Designing a minibinder against a Dactylosporangium PH domain-containing protein

This site poses a problem of mixed chemistry. It is built mostly from beta strands, where valine, leucine and isoleucine side chains lie beside polar residues and short loops. A binder has to cover the greasy patches while leaving nearby polar groups with hydrogen-bond partners.

The target was a PH domain-containing protein from Dactylosporangium, possibly just one domain of it: MRLVPVVDMSTSQPTYLNLAHATLVAPIHLDTRARTFRKDQQTWAVTFVVNVGGSATVFATRRSFASEQEAGEWIASVADLI

The starting design was a helical minibinder of 69 residues: SSEEDEKILREAIEYARENGDKELEKRLKKLLKSKDSKIIRSVVKIFIALKRFKALSPLSVIMKFLESQ

Co-folded model of the target and the binder:
Amino acid sequence: MRLVPVVDMSTSQPTYLNLAHATLVAPIHLDTRARTFRKDQQTWAVTFVVNVGGSATVFATRRSFASEQEAGEWIASVADLI
Amino acid sequence: SSEEDEKILREAIEYARENGDKELEKRLKKLLKSKDSKIIRSVVKIFIALKRFKALSPLSVIMKFLESQ
């Protein structure tokens, strides 16, 4: 079992996600200028959709990536756990 | 509530239209007419979360979700 540090995107609550539970995994481009002290920075994360109680819950990795390609390579590195 | 979820889905439809995403707009309108409350609820939750988190391309995640259904 592998747990990944994530944030619940609806509540901003940090938690850990078991990747086996994700039904959708995708890179996502975030505007982080409002959430960091560094202006003009745009970063990538990986978003996960998990079906909980008959509806979707959305998480994002707490780590960031410099590019879509780096996010995709990370997804590939963990794909056997999904 | 179902009425609130449908109000937010209409906001997502308008967002797709404003961004020129005609295929997503069409799919979301079809979803609204279907009254599939579970799928509507999921799309609403994804839309709210991605907008709150300032995602630059939230519509692509919504489209991929719909394609997986």

All structures and binding outcomes here came from computation, and none was measured. The binder met the target through helix 3, helix 4 and the loop between them. Each variant was made from, and compared with, the best design so far, called the incumbent. Replacements always refer to the binder.

Variant 1. K38R+K54G changed Lys38 in helix 3, which grazed target Gly54, and loop residue Lys54, whose backbone hydrogen-bonded to that of target Asp31. With both replacements the complex was predicted to be more stable, and this became the incumbent. Both contacts persisted, while binder Leu50 gained target Ile28 and binder Arg52 stopped packing against target Ser10. A backbone bond needs no side chain, and glycine may have let the loop settle more easily, though its effect was not isolated.

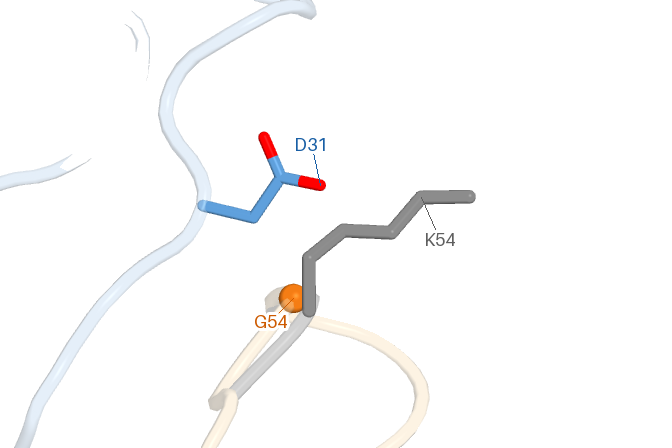
K54G is shown beside target Asp31, with the old side chain in gray, the new residue in orange and the target in blue. These views use one predicted model apiece and draw its polar contacts as dashes; the text follows the consensus of the predictions, so the two can differ.

Variant 2. S42I+A49Y altered helix 3, where Ser42 hydrogen-bonded to the backbone of target Ala56 and Ala49 rested on target Met9 and Val58. Predicted affinity declined steeply from the incumbent. No reliable bound arrangement emerged, so crowding by the larger side chains and loss of the serine hydroxyl are only plausible explanations.

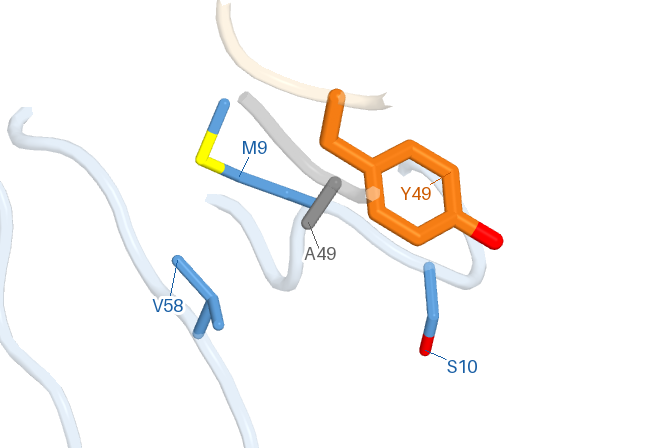
A49Y is shown with target Met9, Ser10 and Val58.

Variant 3. A49M+L56S changed Ala49 again, along with loop residue Leu56, which made a backbone bond to target His29 and lay against His29, Leu30, Asp31 and Gln42. Introduced into the incumbent, the pair produced a large loss in predicted binding. Ser56 added hydrogen bonds to target His29 but gave up the leucine's packing. Met49 also reached target Ser10, while binder Ile46 lost target Val58. The extra polar bonds apparently could not repay the lost nonpolar contact.

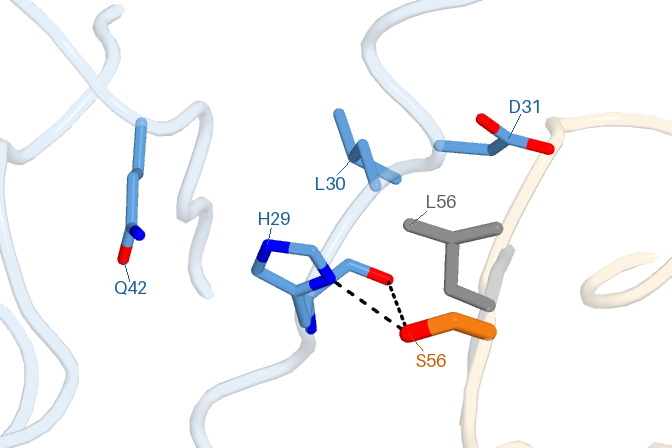
L56S is shown with target His29, Leu30, Asp31 and Gln42.

Variant 4. A55Q+L56F replaced two loop neighbours, Ala55 on target Ile28 and Leu56 on the patch around target His29. Bearing these replacements, the binder was expected to bind far less strongly. It could not be placed with confidence. The loop may have lacked room for one or both larger side chains.

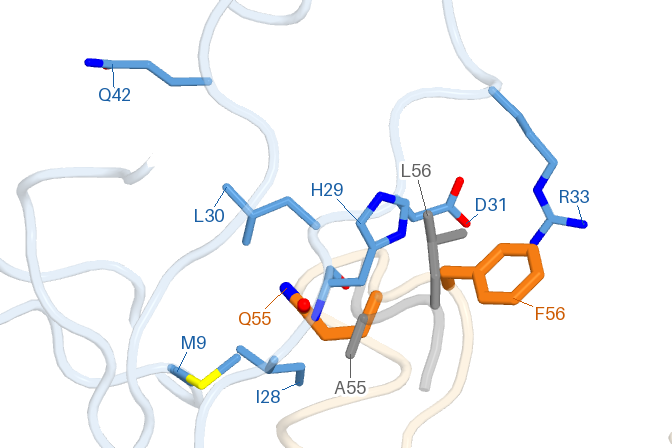
L56F and A55Q appear with target residues including Ile28, His29, Leu30 and Asp31.

Variant 5. R38V+F53W changed two helix 3 residues: Arg38, which brushed target Gly54, and Phe53, which covered target Val7, Met9 and Leu30. With this pair, the modelled complex was about as stable as before, and the incumbent stayed. Val38 remained marginal. Trp53 kept target Val7 and Met9, traded Leu30 for Ser12 and hydrogen-bonded to the Met9 backbone. Binder Ser42 gained packing on target Ala56, while binder Leu50 lost target Ile28, so gains and losses may have cancelled.

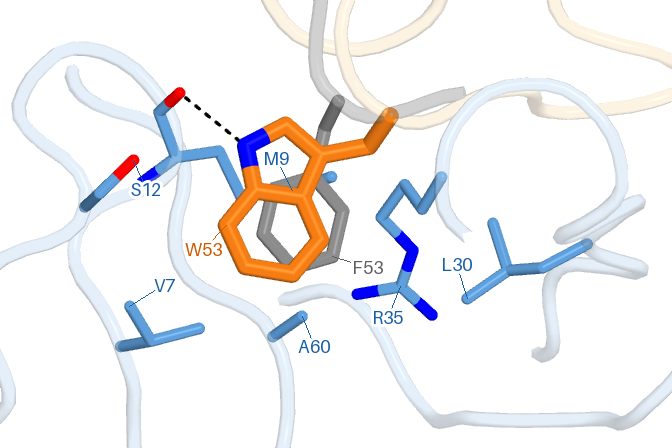
F53W appears with target residues including Val7, Met9, Ser12 and Leu30.

Variant 6. I46L+K64F replaced Ile46 in helix 3, seated on target Val49, Ala56 and Val58, and Lys64 in helix 4, which touched target Leu24. Computed affinity fell far below the incumbent's. There was no dependable complex to inspect. Leucine branches differently from isoleucine and might have fitted poorly, but the new aromatic ring could equally have been responsible.

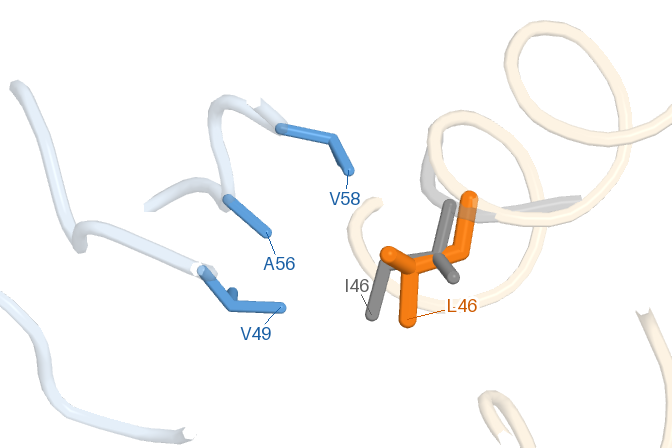
I46L is shown with target Val49, Ala56 and Val58.

Variant 7. G54S+L56P+K64Q changed the loop residues bonded to the backbones of target Asp31 and His29, plus the lysine on target Leu24. In the incumbent, these produced a large predicted loss of binding. The binder's position was left uncertain. Proline has no backbone NH to donate, which may have disrupted the loop's pairing with the target strand.

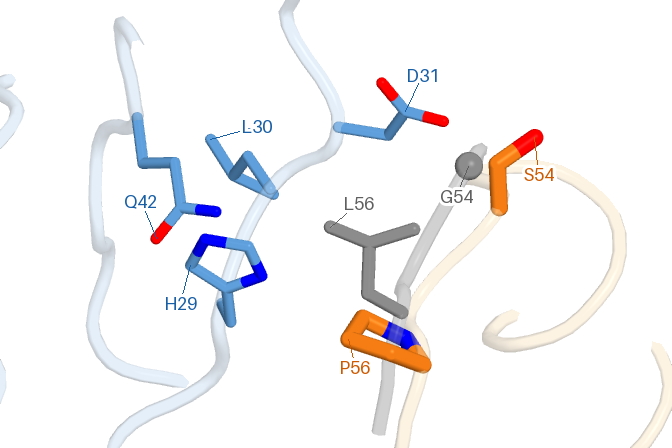
L56P and G54S are shown with target His29, Leu30, Asp31 and Gln42.

Variant 8. K45L+A49L+A55S replaced helix 3 residue Lys45, hydrogen-bonded to target Ser55 and the Ala56 backbone, and the alanines facing target Met9, Val58 and Ile28. Carrying all three, the binder was predicted to hold the target much more weakly. No trustworthy complex resulted, so lost hydrogen bonds, bulk at position 49 and polarity at position 55 all remained possible causes.

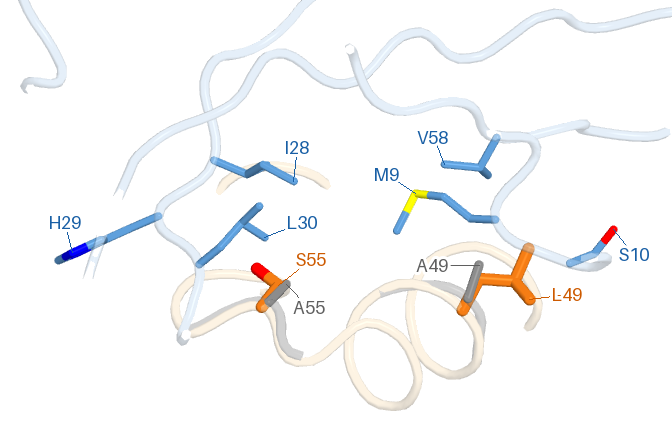
A49L and A55S appear with target residues including Met9, Ile28 and Val58.

Variant 9. D5N+R38K changed Asp5 in helix 1, which had no steady target contact, and restored lysine at position 38, where arginine skimmed target Gly54. Once the binder acquired these, the complex was predicted to be more stable, giving a new incumbent. Asn5 stayed off the interface and Lys38 settled against target Gly53. Target Asn51 gained a hydrogen bond with binder Ser42 and packing with binder Phe65, while the bonds from Ser42 and Lys45 to the target's Ser55–Ala56 stretch disappeared. This exchange does not clearly explain the gain.

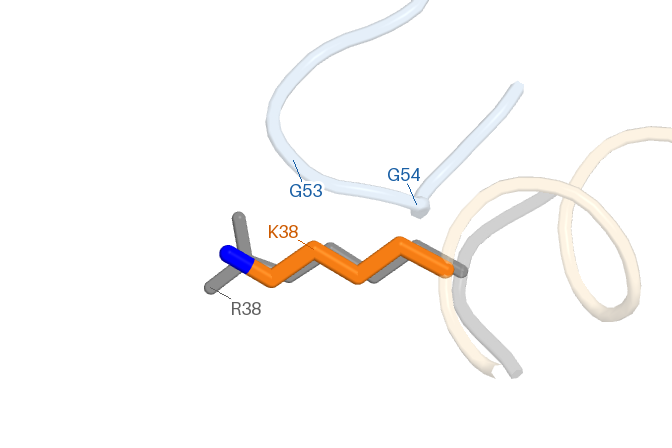
R38K is shown with target Gly53 and Gly54.

Variant 10. S42Y+K45V replaced Ser42, now bonded to target Asn51, and Lys45, now resting on target Ala56. The affinity prediction showed a large decline from the incumbent. Tyr42 spread over target Asn51, Gly54, Ser55 and Ala56 without that hydrogen bond, and Val45 still touched Ala56. Binder Leu50 and Val61 gained target Ile28, but binder Lys38, Ile46 and Phe53 each lost packing, suggesting that the helix had been nudged out of place.

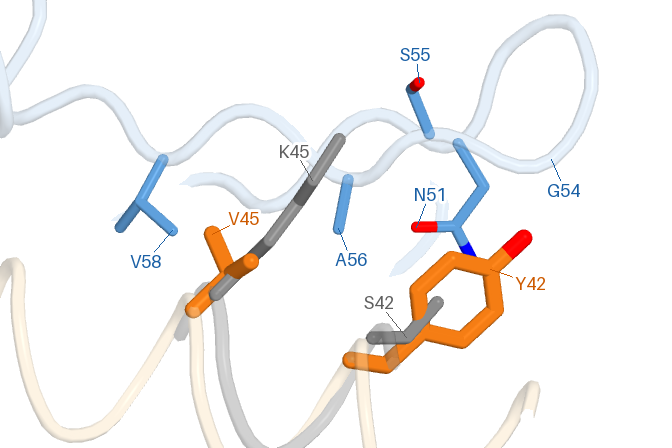
S42Y and K45V are shown with target Asn51, Gly54, Ser55, Ala56 and Val58.

Variant 11. R41T+F53E+G54K changed Arg41 in helix 3, bonded to the backbone of target Gly54; Phe53, on target Val7, Met9, Leu30 and Arg35; and the binder's own Gly54, paired with target Asp31. Together they produced a large loss in computed binding. No convincing placement was found. Putting a carboxylate on a mostly hydrophobic patch was a likely cost, though not separable from the others.

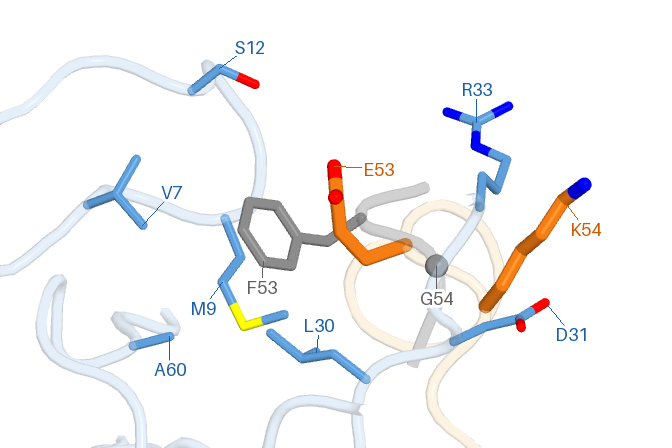
F53E and G54K appear with target residues including Val7, Met9, Leu30 and Asp31.

Variant 12. G54H+K64L replaced the loop glycine beside target Asp31 and Lys64, which now lay across target Leu24 and Ala26. With these replacements, the binder was expected to bind much less strongly. His54 kept the backbone bond and reached target Ala34 and Arg35, while Leu64 retained only Leu24. Contacts from binder Lys38, Ser42 and Phe65 to target Gly53 and Asn51 were lost, so the fit may have shifted across the interface.

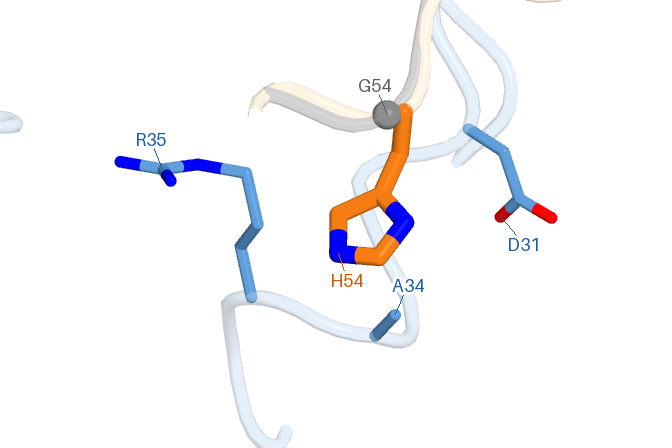
G54H is shown with target Asp31, Ala34 and Arg35.

Variant 13. R41T+A55R+F65H changed Arg41, bonded to target Gly54, Ala55, against target Ile28, and helix 4 residue Phe65, against target Asn51. Given all three, the complex was predicted to be far less stable. Its geometry was too uncertain to interpret, although a long, charged arginine seems a poor match for a small nonpolar contact.

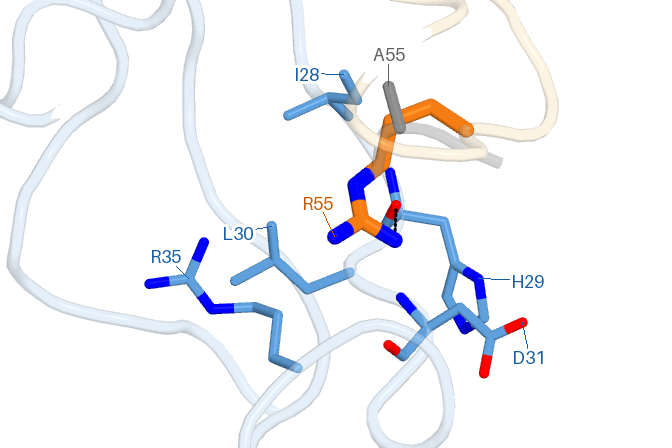
A55R is shown with target Ile28, His29, Leu30, Asp31 and Arg35.

Variant 14. I39K+L56P replaced Ile39 in helix 3, which had no consistent target contact, and Leu56, on target His29, Leu30, Asp31 and Gln42. Modelled affinity dropped sharply from the incumbent. Lys39 made no steady contact either. Pro56 touched only target His29, and the loop's backbone bonds to both His29 and Asp31 vanished. Losing that pairing probably outweighed a regained bond between binder Lys45 and target Ser55.

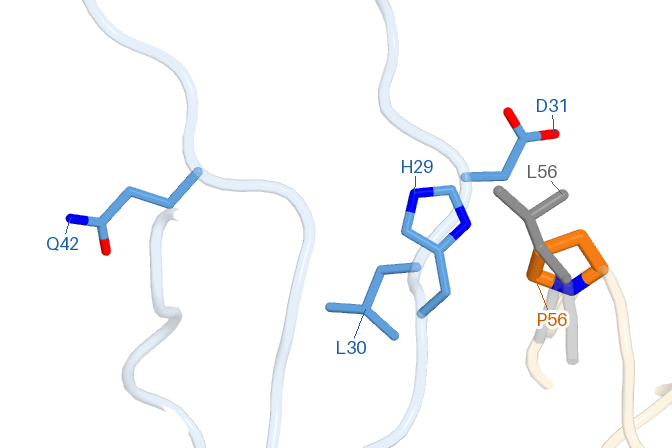
L56P is shown with target His29, Leu30, Asp31 and Gln42.

Variant 15. R52Q+G54Y changed Arg52 in helix 3 and loop residue Gly54, bonded to the backbones of target Ser10 and Asp31 respectively. Placed in the incumbent, they produced a large predicted loss of binding. Both bonds disappeared: Gln52 only grazed target Met9 and Ser10, and Tyr54 leaned on target Ala34. Other helix 3 contacts rearranged, and binder Phe53 lost target Leu30. The new contacts were probably a poor trade for those bonds.

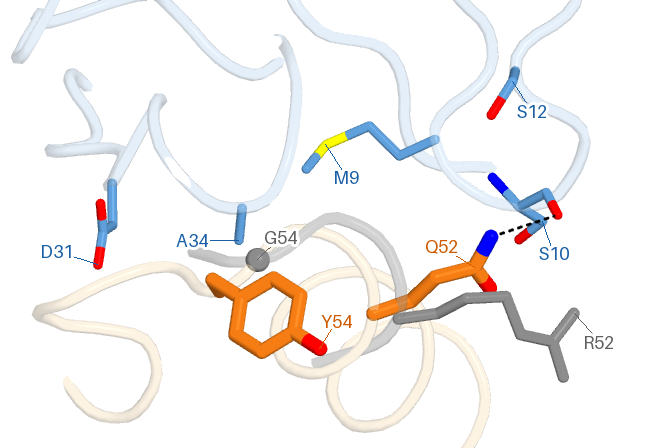
G54Y and R52Q are shown with target Met9, Ser10, Ser12, Asp31 and Ala34.

Variant 16. I46L+A49S altered Ile46, on target Val49, Ala56 and Val58, and Ala49, on target Met9, Ser10 and Val58. Bearing the pair, the binder was computed to bind far more weakly. Both new residues kept their partners, yet binder Lys38, Lys64 and Phe65 lost target Gly53, Ala26 and Asn51 respectively. The local contacts do not explain this result; altered branching or a partly buried hydroxyl might.

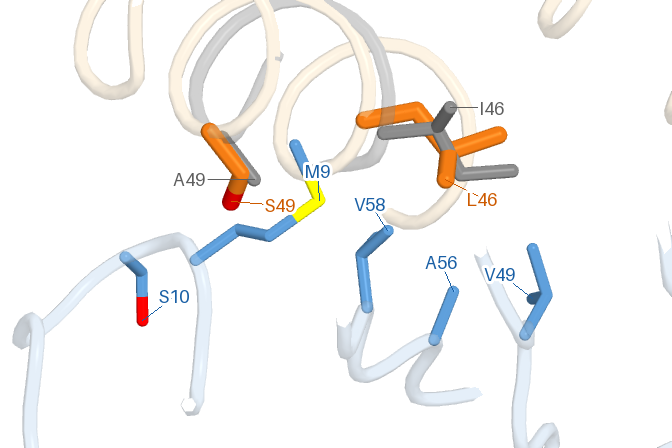
I46L and A49S are shown with target Met9, Ser10, Val49, Ala56 and Val58.

Variant 17. A12I+L56I+S57F changed Ala12 in helix 1, off the interface, Leu56, on the patch around target His29, and loop residue Ser57, which brushed target Ile28 and His29. With these replacements the complex was predicted to be more stable, and it became the incumbent. Ile56 preserved the leucine's backbone bond and packing, Phe57 only skimmed target His29, and Ile12 made no steady contact. Binder Phe53 and Ala55 lost target Arg35 and Ile28 respectively. No added contact explains the gain, which might reflect a better-supported loop or fold.

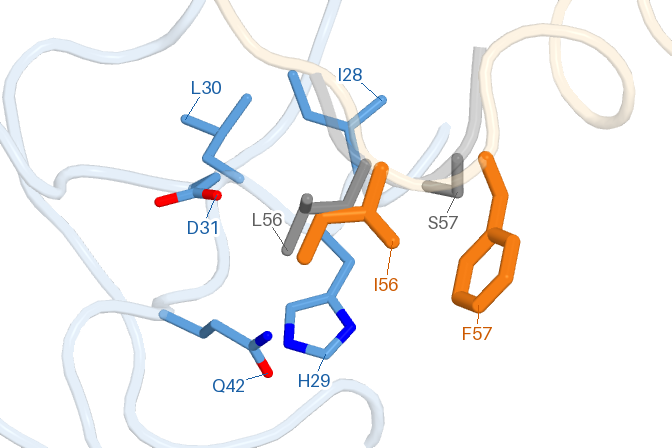
L56I and S57F are shown with target Ile28, His29, Leu30, Asp31 and Gln42.

Variant 18. A55F+Q69S replaced Ala55, now lightly touching target His29 and Leu30, and the terminal Gln69, which grazed target Asn51. Predicted affinity declined greatly from the incumbent. No reliable complex was obtained. Despite its light contacts, position 55 may have had no room for a ring.

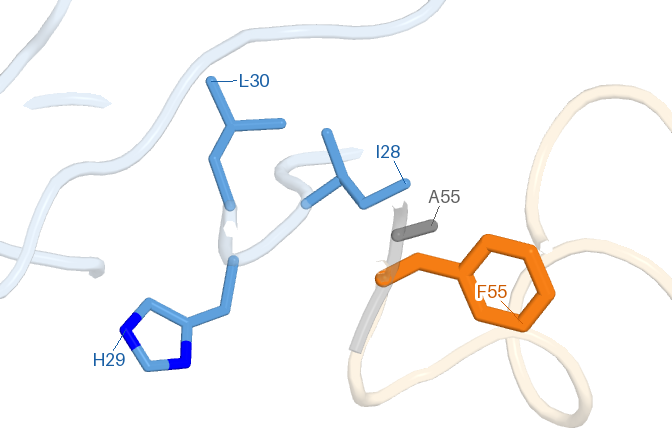
A55F is shown with target Ile28, His29 and Leu30.

The best design overall was variant 17, carrying D5N+A12I+K54G+L56I+S57F relative to the start. Its predicted binding was far better than the starting design's, and its interface was modelled with confidence.

Its sequence was: SSEENEKILREIIEYARENGDKELEKRLKKLLKSKDSKIIRSVVKIFIALKRFGAIFPLSVIMKFLESQ

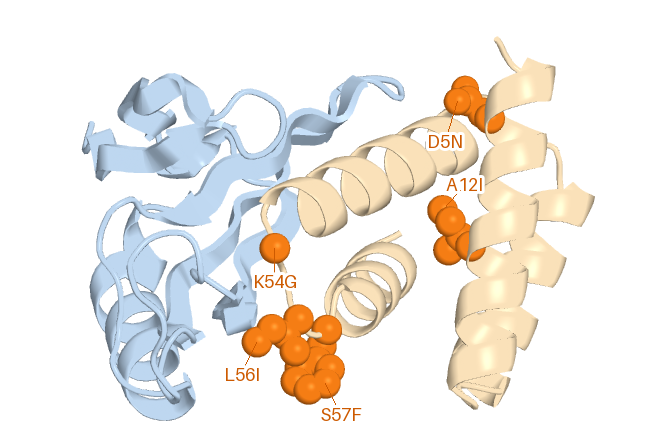
The final complex is shown with the target in pale blue, the binder in pale orange and side chains that differ from the start as orange spheres.

For this target, the predictions favored a closely fitting nonpolar face on binder helix 3: Ile46 on target Val49, Ala56 and Val58, a small Ala49 and Leu50 against target Met9, and an aromatic residue at 53 over target Val7 and Met9. Around that face, binder Ser42 and Arg52 hydrogen-bonded to target Asn51 and the Ser10 backbone, while position 38 tolerated several side chains. Helix 4 extended the cover, with Val61 on target Thr47, Lys64 on target Leu24 and Ala26, and Phe65 on target Val49 and Asn51.

In the binder loop, the predictions favored glycine at 54, alanine at 55 and isoleucine or leucine at 56, preserving backbone bonds to target Asp31 and His29. They disfavored variants with proline or serine at 56, bulk at 42, anything larger than alanine at 49 or 55, leucine at 46, glutamate at 53 or a replacement for Lys64. Because every variant combined replacements, these preferences are inferences from recurring patterns.